Mutating a nanobody against a mycobacterial secreted protein

The target was a secreted protein from Mycobacterium: MRSVRTLTTATLVAATAFGGLGAAATAGATTKEEVAVNGTFRATSIGDWAQRNDQYFEEPTVVQTWTISSTCDTFQECHGTVTSDLGWTAPLYMSDGQMWKVKHEVPNWERCEDGTAFTGQQTFYFYPVNEYGGYQLGSSTFAGKDKTVGPSGACGQNQWLDIAMPLRLDKLS

The starting nanobody, numbered sequentially like the target, was: QLQLVESGGGLVQAGGSMRLSCAASRNTSDFIFGWHRQAPGKQRELVAKIGEKKIFYADSVKGRFTISRDNTKNTVYLQMNSLKVEDTAVYYCAALDKETAYEYWGQGTQVTVSS

Co-folded model of the target and the binder:
Amino acid sequence: MRSVRTLTTATLVAATAFGGLGAAATAGATTKEEVAVNGTFRATSIGDWAQRNDQYFEEPTVVQTWTISSTCDTFQECHGTVTSDLGWTAPLYMSDGQMWKVKHEVPNWERCEDGTAFTGQQTFYFYPVNEYGGYQLGSSTFAGKDKTVGPSGACGQNQWLDIAMPLRLDKLS
Amino acid sequence: QLQLVESGGGLVQAGGSMRLSCAASRNTSDFIFGWHRQAPGKQRELVAKIGEKKIFYADSVKGRFTISRDNTKNTVYLQMNSLKVEDTAVYYCAALDKETAYEYWGQGTQVTVSS
């Protein structure tokens, strides 16, 4: 006998107000300000653990200083801007309550053996983590991936180049 | 949070074999492991990596070295055969936590290959 059970977890947020005590901790509510990401960050794309097309292949580590400004319409929907000390600026967004994304183009990203260069489409995606890897809203530390993809047919190849690196963000200020 | 302790290094004659061990302090199913080495006066270089489904070897060791892991012992191994003098280095165990993008490094173990 097979039971297919949909795990419907009803998150019961019970906001019970108890009067009279000045030490009561506020239960469970997340403010939009707690979700937003703002400040200066060191962004590290860790080349030692990179992969090309899902195979380990060592890349140079890339360190950037990002200035991030964001605002949130809801706990699950935020938008903003990243400016990198490498000279690019791109939109930043989060639309699922957890994962932040930054997409931009990288001109002359990689070269073919004949010297021809092509543009990469780079996506950074990251979320706040504690030191144990659990999701931690408000953390000064983020983990994720730096993934850049070249066009199909570059260098006469049928598949596109995909370089993925682990990404770490550490808040500086 | 994760401690890595290497063992098994030492002095060996060229052509010999040696096995390095890297003991991890806890269950590491979410980690990628690697061995790196640094010879005197050189930059640290990758030797091998082992993930859940993937293994990588540097060209300089391919066919001579084998990386493996025993998840029941939380231990990663590097079997080194047909050792050459140029394999002389400090060997470091390293791990990447895929959940935090945090790197962990052992203290290193010296391997010396004499002619």

Nothing here was measured at the bench, so every structure and every change in binding is a computed prediction.

The first trial put G34Y into CDR1, where Gly34 only grazed target Trp49. Predicted binding went down sharply. The variant could not be placed on the target with confidence, so it had no new contacts to read. A tyrosine probably needed more room than there was beside the tryptophan.

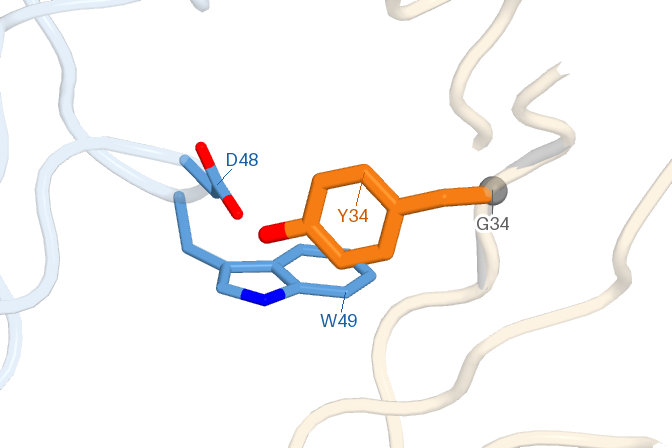
G34Y overlaid on the template's pose, with the old residue in gray, the new one in orange, and target Asp48 and Trp49 in blue. These views use one predicted model apiece and draw its polar contacts as dashes; the text goes by what most predictions agree on, which may be fewer bonds.

Next came I32V and L96K. Ile32 in CDR1 rested against target Trp49 and Tyr56, and Leu96 in CDR3 against target Trp49 and Pro166. Checked in silico, the pair looked like a major downgrade, and no reliable complex emerged. Trimming one hydrophobic contact or putting a charge into the other could each have been responsible.

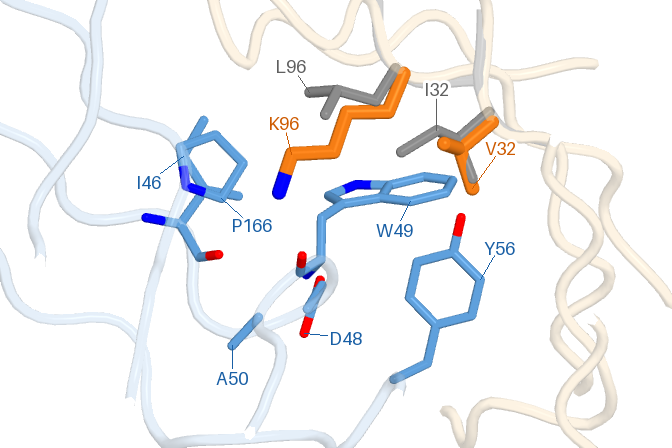
I32V and L96K overlaid on the template's pose near target Trp49, Tyr56 and Pro166.

F33I changed a CDR1 phenylalanine that made only slight contact with target Trp49. Predicted affinity worsened greatly, and the binding mode became uncertain. Such a marginal contact did not explain so large a loss.

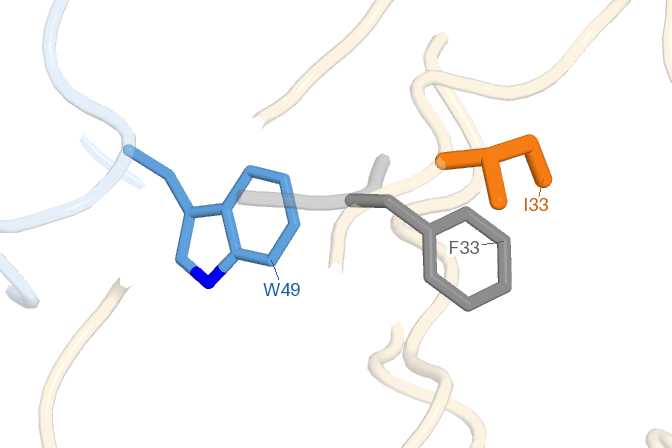
F33I beside target Trp49.

K49S and F56M were tried together in CDR2. Lys49 hydrogen-bonded to the backbone of target Asp48 and lay against target Trp49 and Tyr56, while binder Phe56 leaned on that same tyrosine. Modelled binding fell steeply, leaving no trustworthy pose. Serine would lack the lysine's reach and methionine the phenylalanine's flat face, but the trial could not separate those effects.

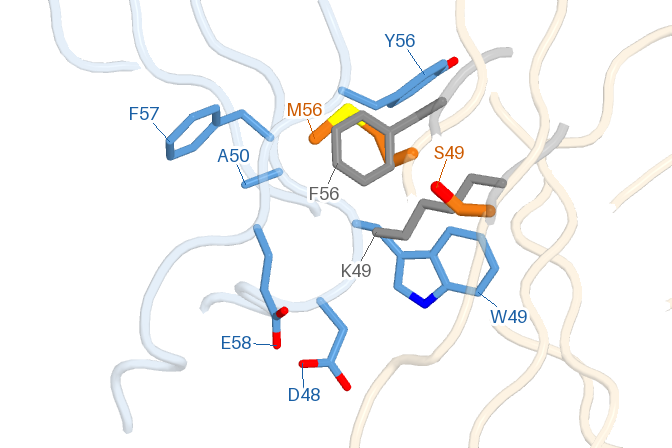
K49S and F56M with target Asp48, Trp49, Tyr56 and Glu58.

A101L and E103M followed in CDR3. Ala101 skimmed target Ile46, Ala143, Pro166, Leu167 and Arg168. Glu103 sat against target Trp49 and hydrogen-bonded to it, though close to the like charge of target Asp48. In silico this was a severe downgrade, with no dependable placement. Any relief from charge repulsion may have been outweighed by losing the hydrogen bond or by crowding from the leucine.

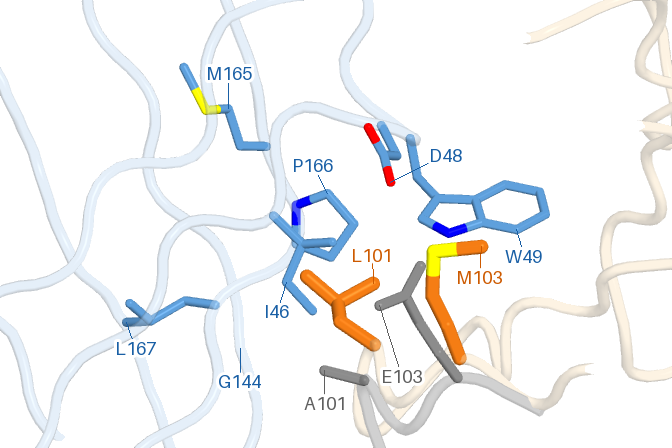
A101L and E103M overlaid on the template's pose near target Ile46, Asp48, Trp49 and Pro166.

The next trial combined G51A and F56Y in CDR2, where Gly51 brushed target Tyr56 and Phe56 pressed against it. Expected affinity was much worse, and the nanobody found no convincing position. Both additions were small, a methyl and a hydroxyl, which suggested that at least one site had little tolerance for extra atoms.

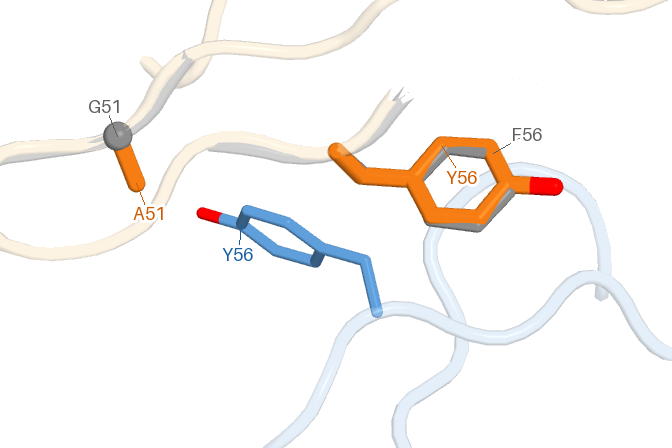
G51A and F56Y overlaid on the template's pose beside target Tyr56.

A94F enlarged Ala94, at the base of CDR3, whose methyl group met target Trp49. Predicted binding dropped a long way. There was no credible complex to inspect, but a phenyl ring plausibly overfilled a space that alanine already fitted.

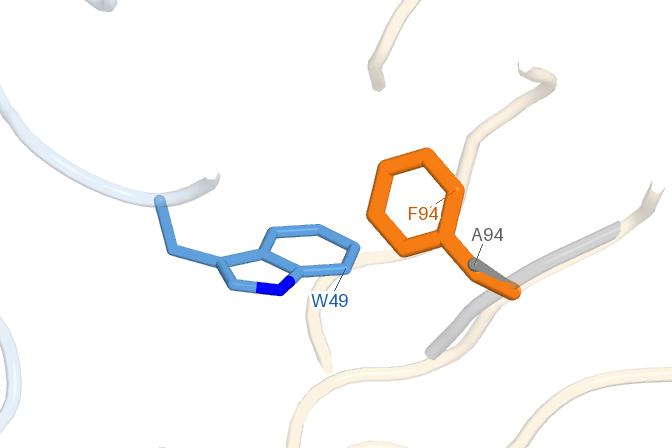
A94F overlaid on the template's pose beside target Trp49.

F33L came paired with T100R. Phe33 in CDR1 lay at the fringe of target Trp49, while Thr100 in CDR3 contacted target Gly133 and used its own backbone to hydrogen-bond to target Arg168. The computed result was a large downgrade, without a settled pose. The new arginine might have been too bulky or been repelled by target Arg168, although losing Phe33 could also have been the cause.

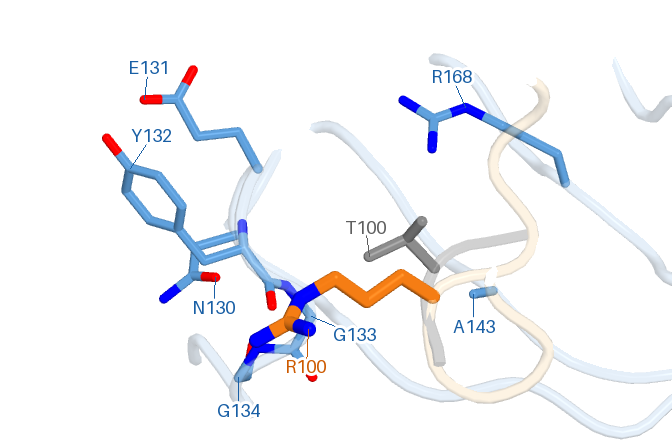
T100R overlaid on the template's pose near target Glu131, Tyr132, Gly133 and Arg168.

F33I then returned alongside E99Q. Phe33 had its glancing contact with target Trp49, and Glu99 in CDR3 lightly touched target Tyr127, Val129, Gly133 and Ala143. Predicted affinity was about maintained, and the starting design remained the template. Both new residues kept those faint contacts, and Gln99 also just reached target Tyr132. Since F33I alone had fared so badly, E99Q apparently offset it, though the contacts did not show how.

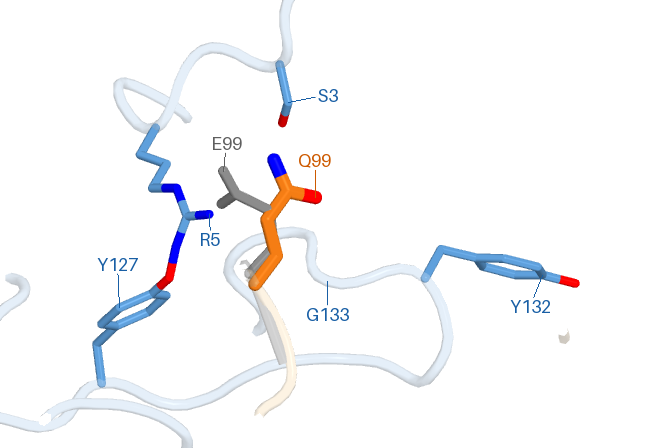
E99Q with target Tyr127, Tyr132 and Gly133.

A94L offered a different replacement for the CDR3 alanine that sat against target Trp49. Modelled binding went far down, and the complex could not be predicted reliably. With leucine and phenylalanine giving the same result, lack of space was the simplest reading.

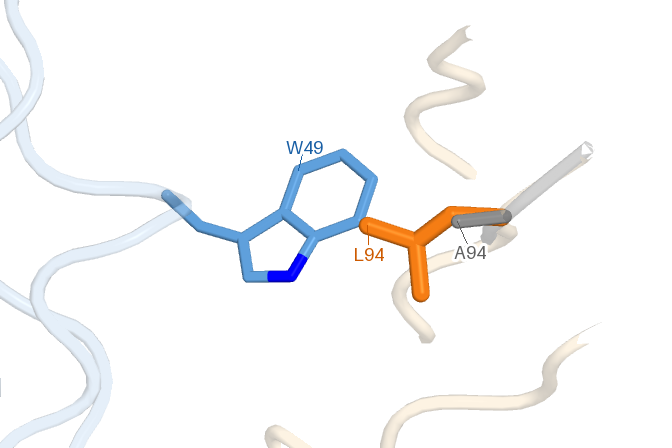
A94L overlaid on the template's pose beside target Trp49.

L96T and Y104F were both in CDR3. Leu96 lay against target Trp49 and Pro166, whereas Tyr104 had no consistent contact with the target. Checked computationally, the variant looked like a heavy downgrade, with its placement unresolved. A shorter, more polar residue at 96 was the natural suspect, in keeping with the trial containing L96K, but neither mutation at 96 had been tested alone.

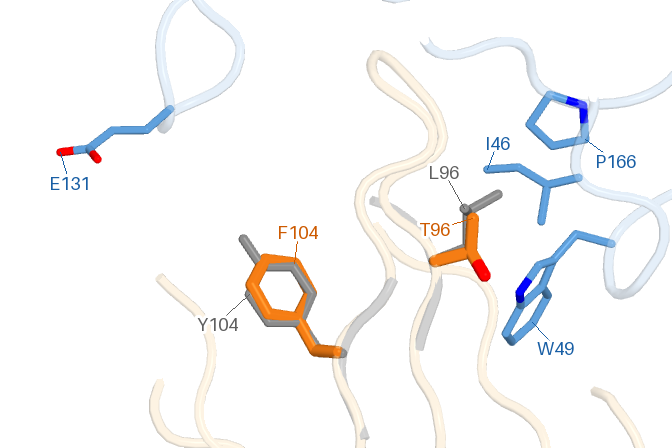
L96T and Y104F overlaid on the template's pose near target Ile46, Trp49, Glu131 and Pro166.

Y102E and E103T shifted a negative charge one step along CDR3. Tyr102 rested on target Arg168, and Glu103 contacted and hydrogen-bonded to target Trp49 while sitting near target Asp48. Predicted affinity improved, and this variant became the template. Thr103 kept both the packing and the hydrogen bond with the tryptophan, without the like-charge pairing, and Glu102 stayed against the arginine. Removing an acid near an aspartate and adding one beside an arginine both made electrostatic sense, so either or both could have helped.

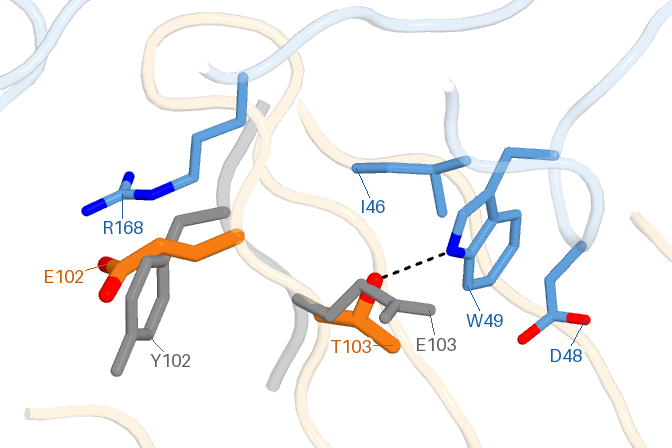
Y102E and E103T with target Ile46, Asp48, Trp49 and Arg168.

On that template, L96F replaced the CDR3 leucine that touched target Trp49 and Pro166. Predicted binding went up, and the mutation was carried forward. Phe96 kept those contacts and extended to target Ile46. Elsewhere, the backbone of binder Gly51 gained a hydrogen bond to target Tyr56, and binder Thr100 settled against target Tyr132. The larger ring probably covered this hydrophobic patch more fully, and may have adjusted how the whole nanobody sat.

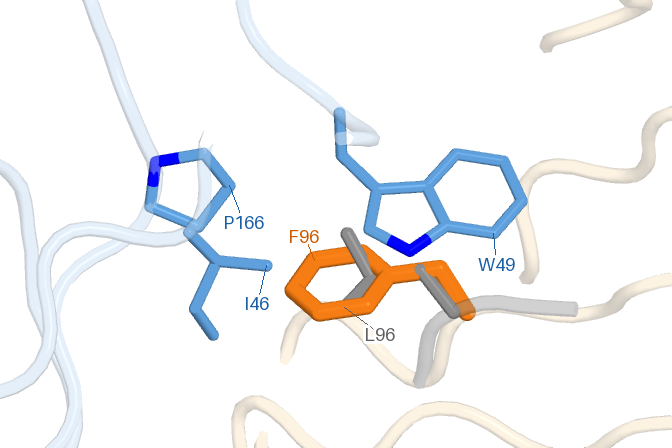
L96F with target Ile46, Trp49 and Pro166.

F56Y was then tried alone, at the CDR2 phenylalanine leaning on target Tyr56. In silico it looked like a wash, so the template kept Phe56. The binder's new tyrosine made the same contact, suggesting that the ring did the work and the hydroxyl added little.

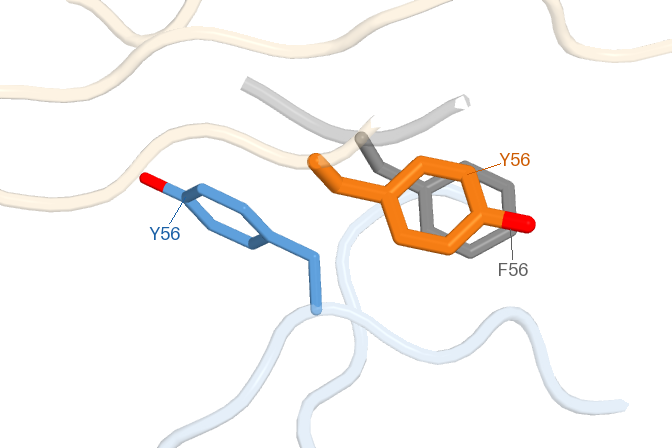
The binder's F56Y beside target Tyr56.

I55T altered the neighbouring CDR2 residue, Ile55, which had no lasting contact with the target. Expected affinity held about level, and the mutation was not kept. Thr55 came just within reach of target Tyr56, presumably too peripheral a contact to matter.

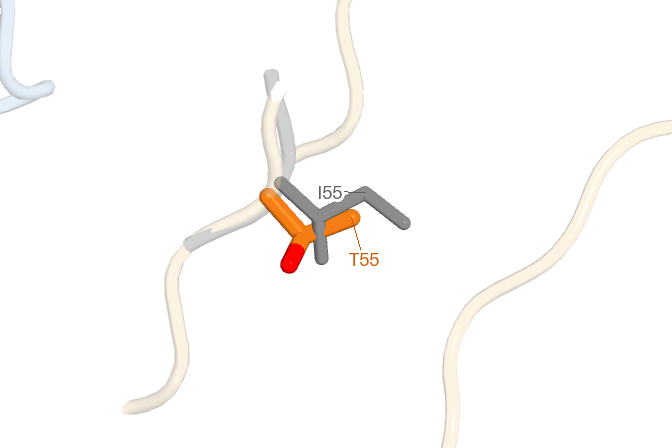
I55T, with no target residue near enough to be drawn.

K49S was next combined with T100F. In this template, Lys49 in CDR2 had a salt bridge to target Glu58, besides its hydrogen bond to the target's Asp48 backbone and its packing with Trp49 and Tyr56. Thr100 in CDR3 touched target Tyr132 and bonded through its backbone to target Arg168. Computed binding went down sharply. Ser49 retained only a faint contact with target Tyr56. Phe100 spread over target Val129, Asn130, Glu131, Thr141 and Arg168 but lost the backbone hydrogen bond. Binder Ala101 gained packing with target Ala143, while the hydrogen bonds from binder His36 to target Glu58 and from binder Gly51 to target Tyr56 disappeared. The added packing apparently could not make up for the lost interactions, though neither mutation could be blamed alone.

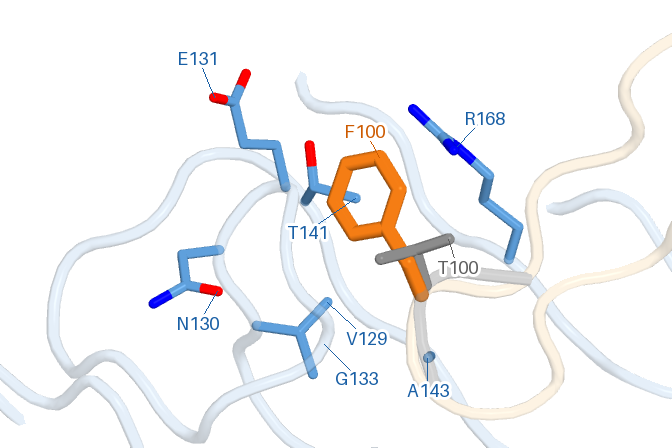
T100F with target Val129, Asn130, Glu131, Thr141 and Arg168.

G51L and F56Y changed two CDR2 residues that met target Tyr56, Gly51 through a backbone hydrogen bond and Phe56 through its ring. The prediction was a major downgrade. Binder Tyr56 kept the ring contact, but Leu51 lost the hydrogen bond and only grazed the target tyrosine. Binder His36 and Lys49 also lost their bonds to target Glu58, and binder Lys54 its hydrogen bond to target Gln51. Because F56Y alone had been neutral on this template, G51L was the likely cause. A side chain there may have disturbed the loop's shape or its close approach, which would also fit the earlier trial containing G51A.

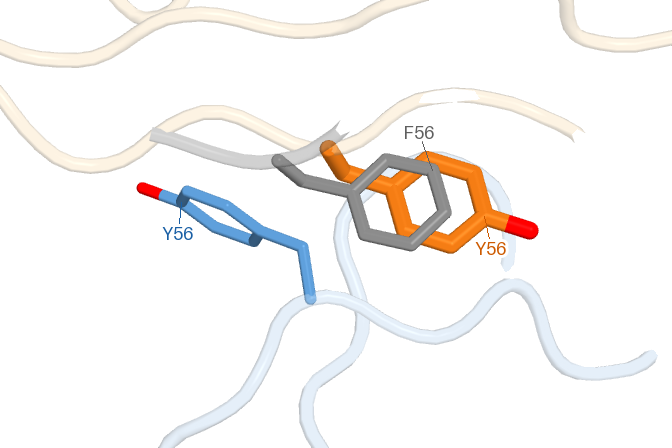
The F56Y mutation of this pair beside target Tyr56.

The best design overall carried L96F, Y102E and E103T. Its interface was modelled with confidence, and it was predicted to bind far better than the starting nanobody. Its sequence was: QLQLVESGGGLVQAGGSMRLSCAASRNTSDFIFGWHRQAPGKQRELVAKIGEKKIFYADSVKGRFTISRDNTKNTVYLQMNSLKVEDTAVYYCAAFDKETAETYWGQGTQVTVSS

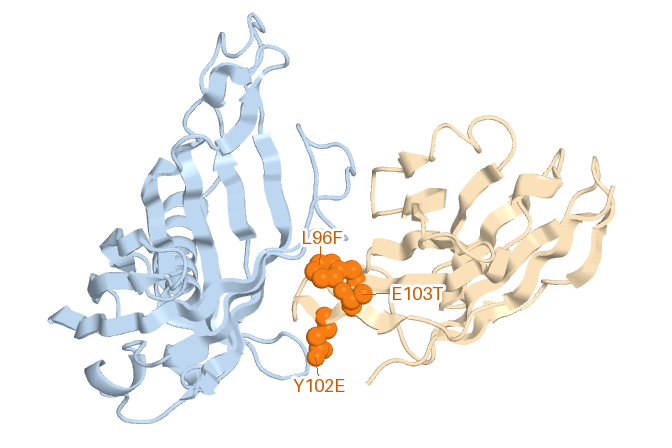
The whole final complex, with the target in pale blue, the binder in pale orange, and the L96F, Y102E and E103T side chains as orange spheres.

Taken together, the predictions favored a binder built around target Trp49 and Tyr56. Around the tryptophan, that meant a large hydrophobic ring at binder position 96 that also reached target Ile46 and Pro166, a small alanine at 94, and a neutral hydrogen-bonding threonine at 103. Binder Ile32 and Lys49 touched both target aromatics, while glycine at 51 and an aromatic ring at 56, either phenylalanine or tyrosine, suited the target tyrosine.

Around that core, the favored design matched the target's charges and polar groups. Binder Lys49 reached the backbone of target Asp48 and the charge of Glu58, which also met framework His36 and Leu46. Binder Lys54 hydrogen-bonded to target Gln51 and the backbone of Asp54. Target Arg168 formed a salt bridge with binder Glu102, packed against Ala101 and hydrogen-bonded to the backbone of Thr100.

The predictions argued most clearly against bulk at binder positions 34, 51 and 94. With less certainty, because the mutations came in pairs, they disfavored shortening Lys49, a polar or charged residue at 96, a large one at 100, and an acid at 103 beside target Asp48. They also made keeping binder Phe33 the safer choice, although its contacts did not reveal why.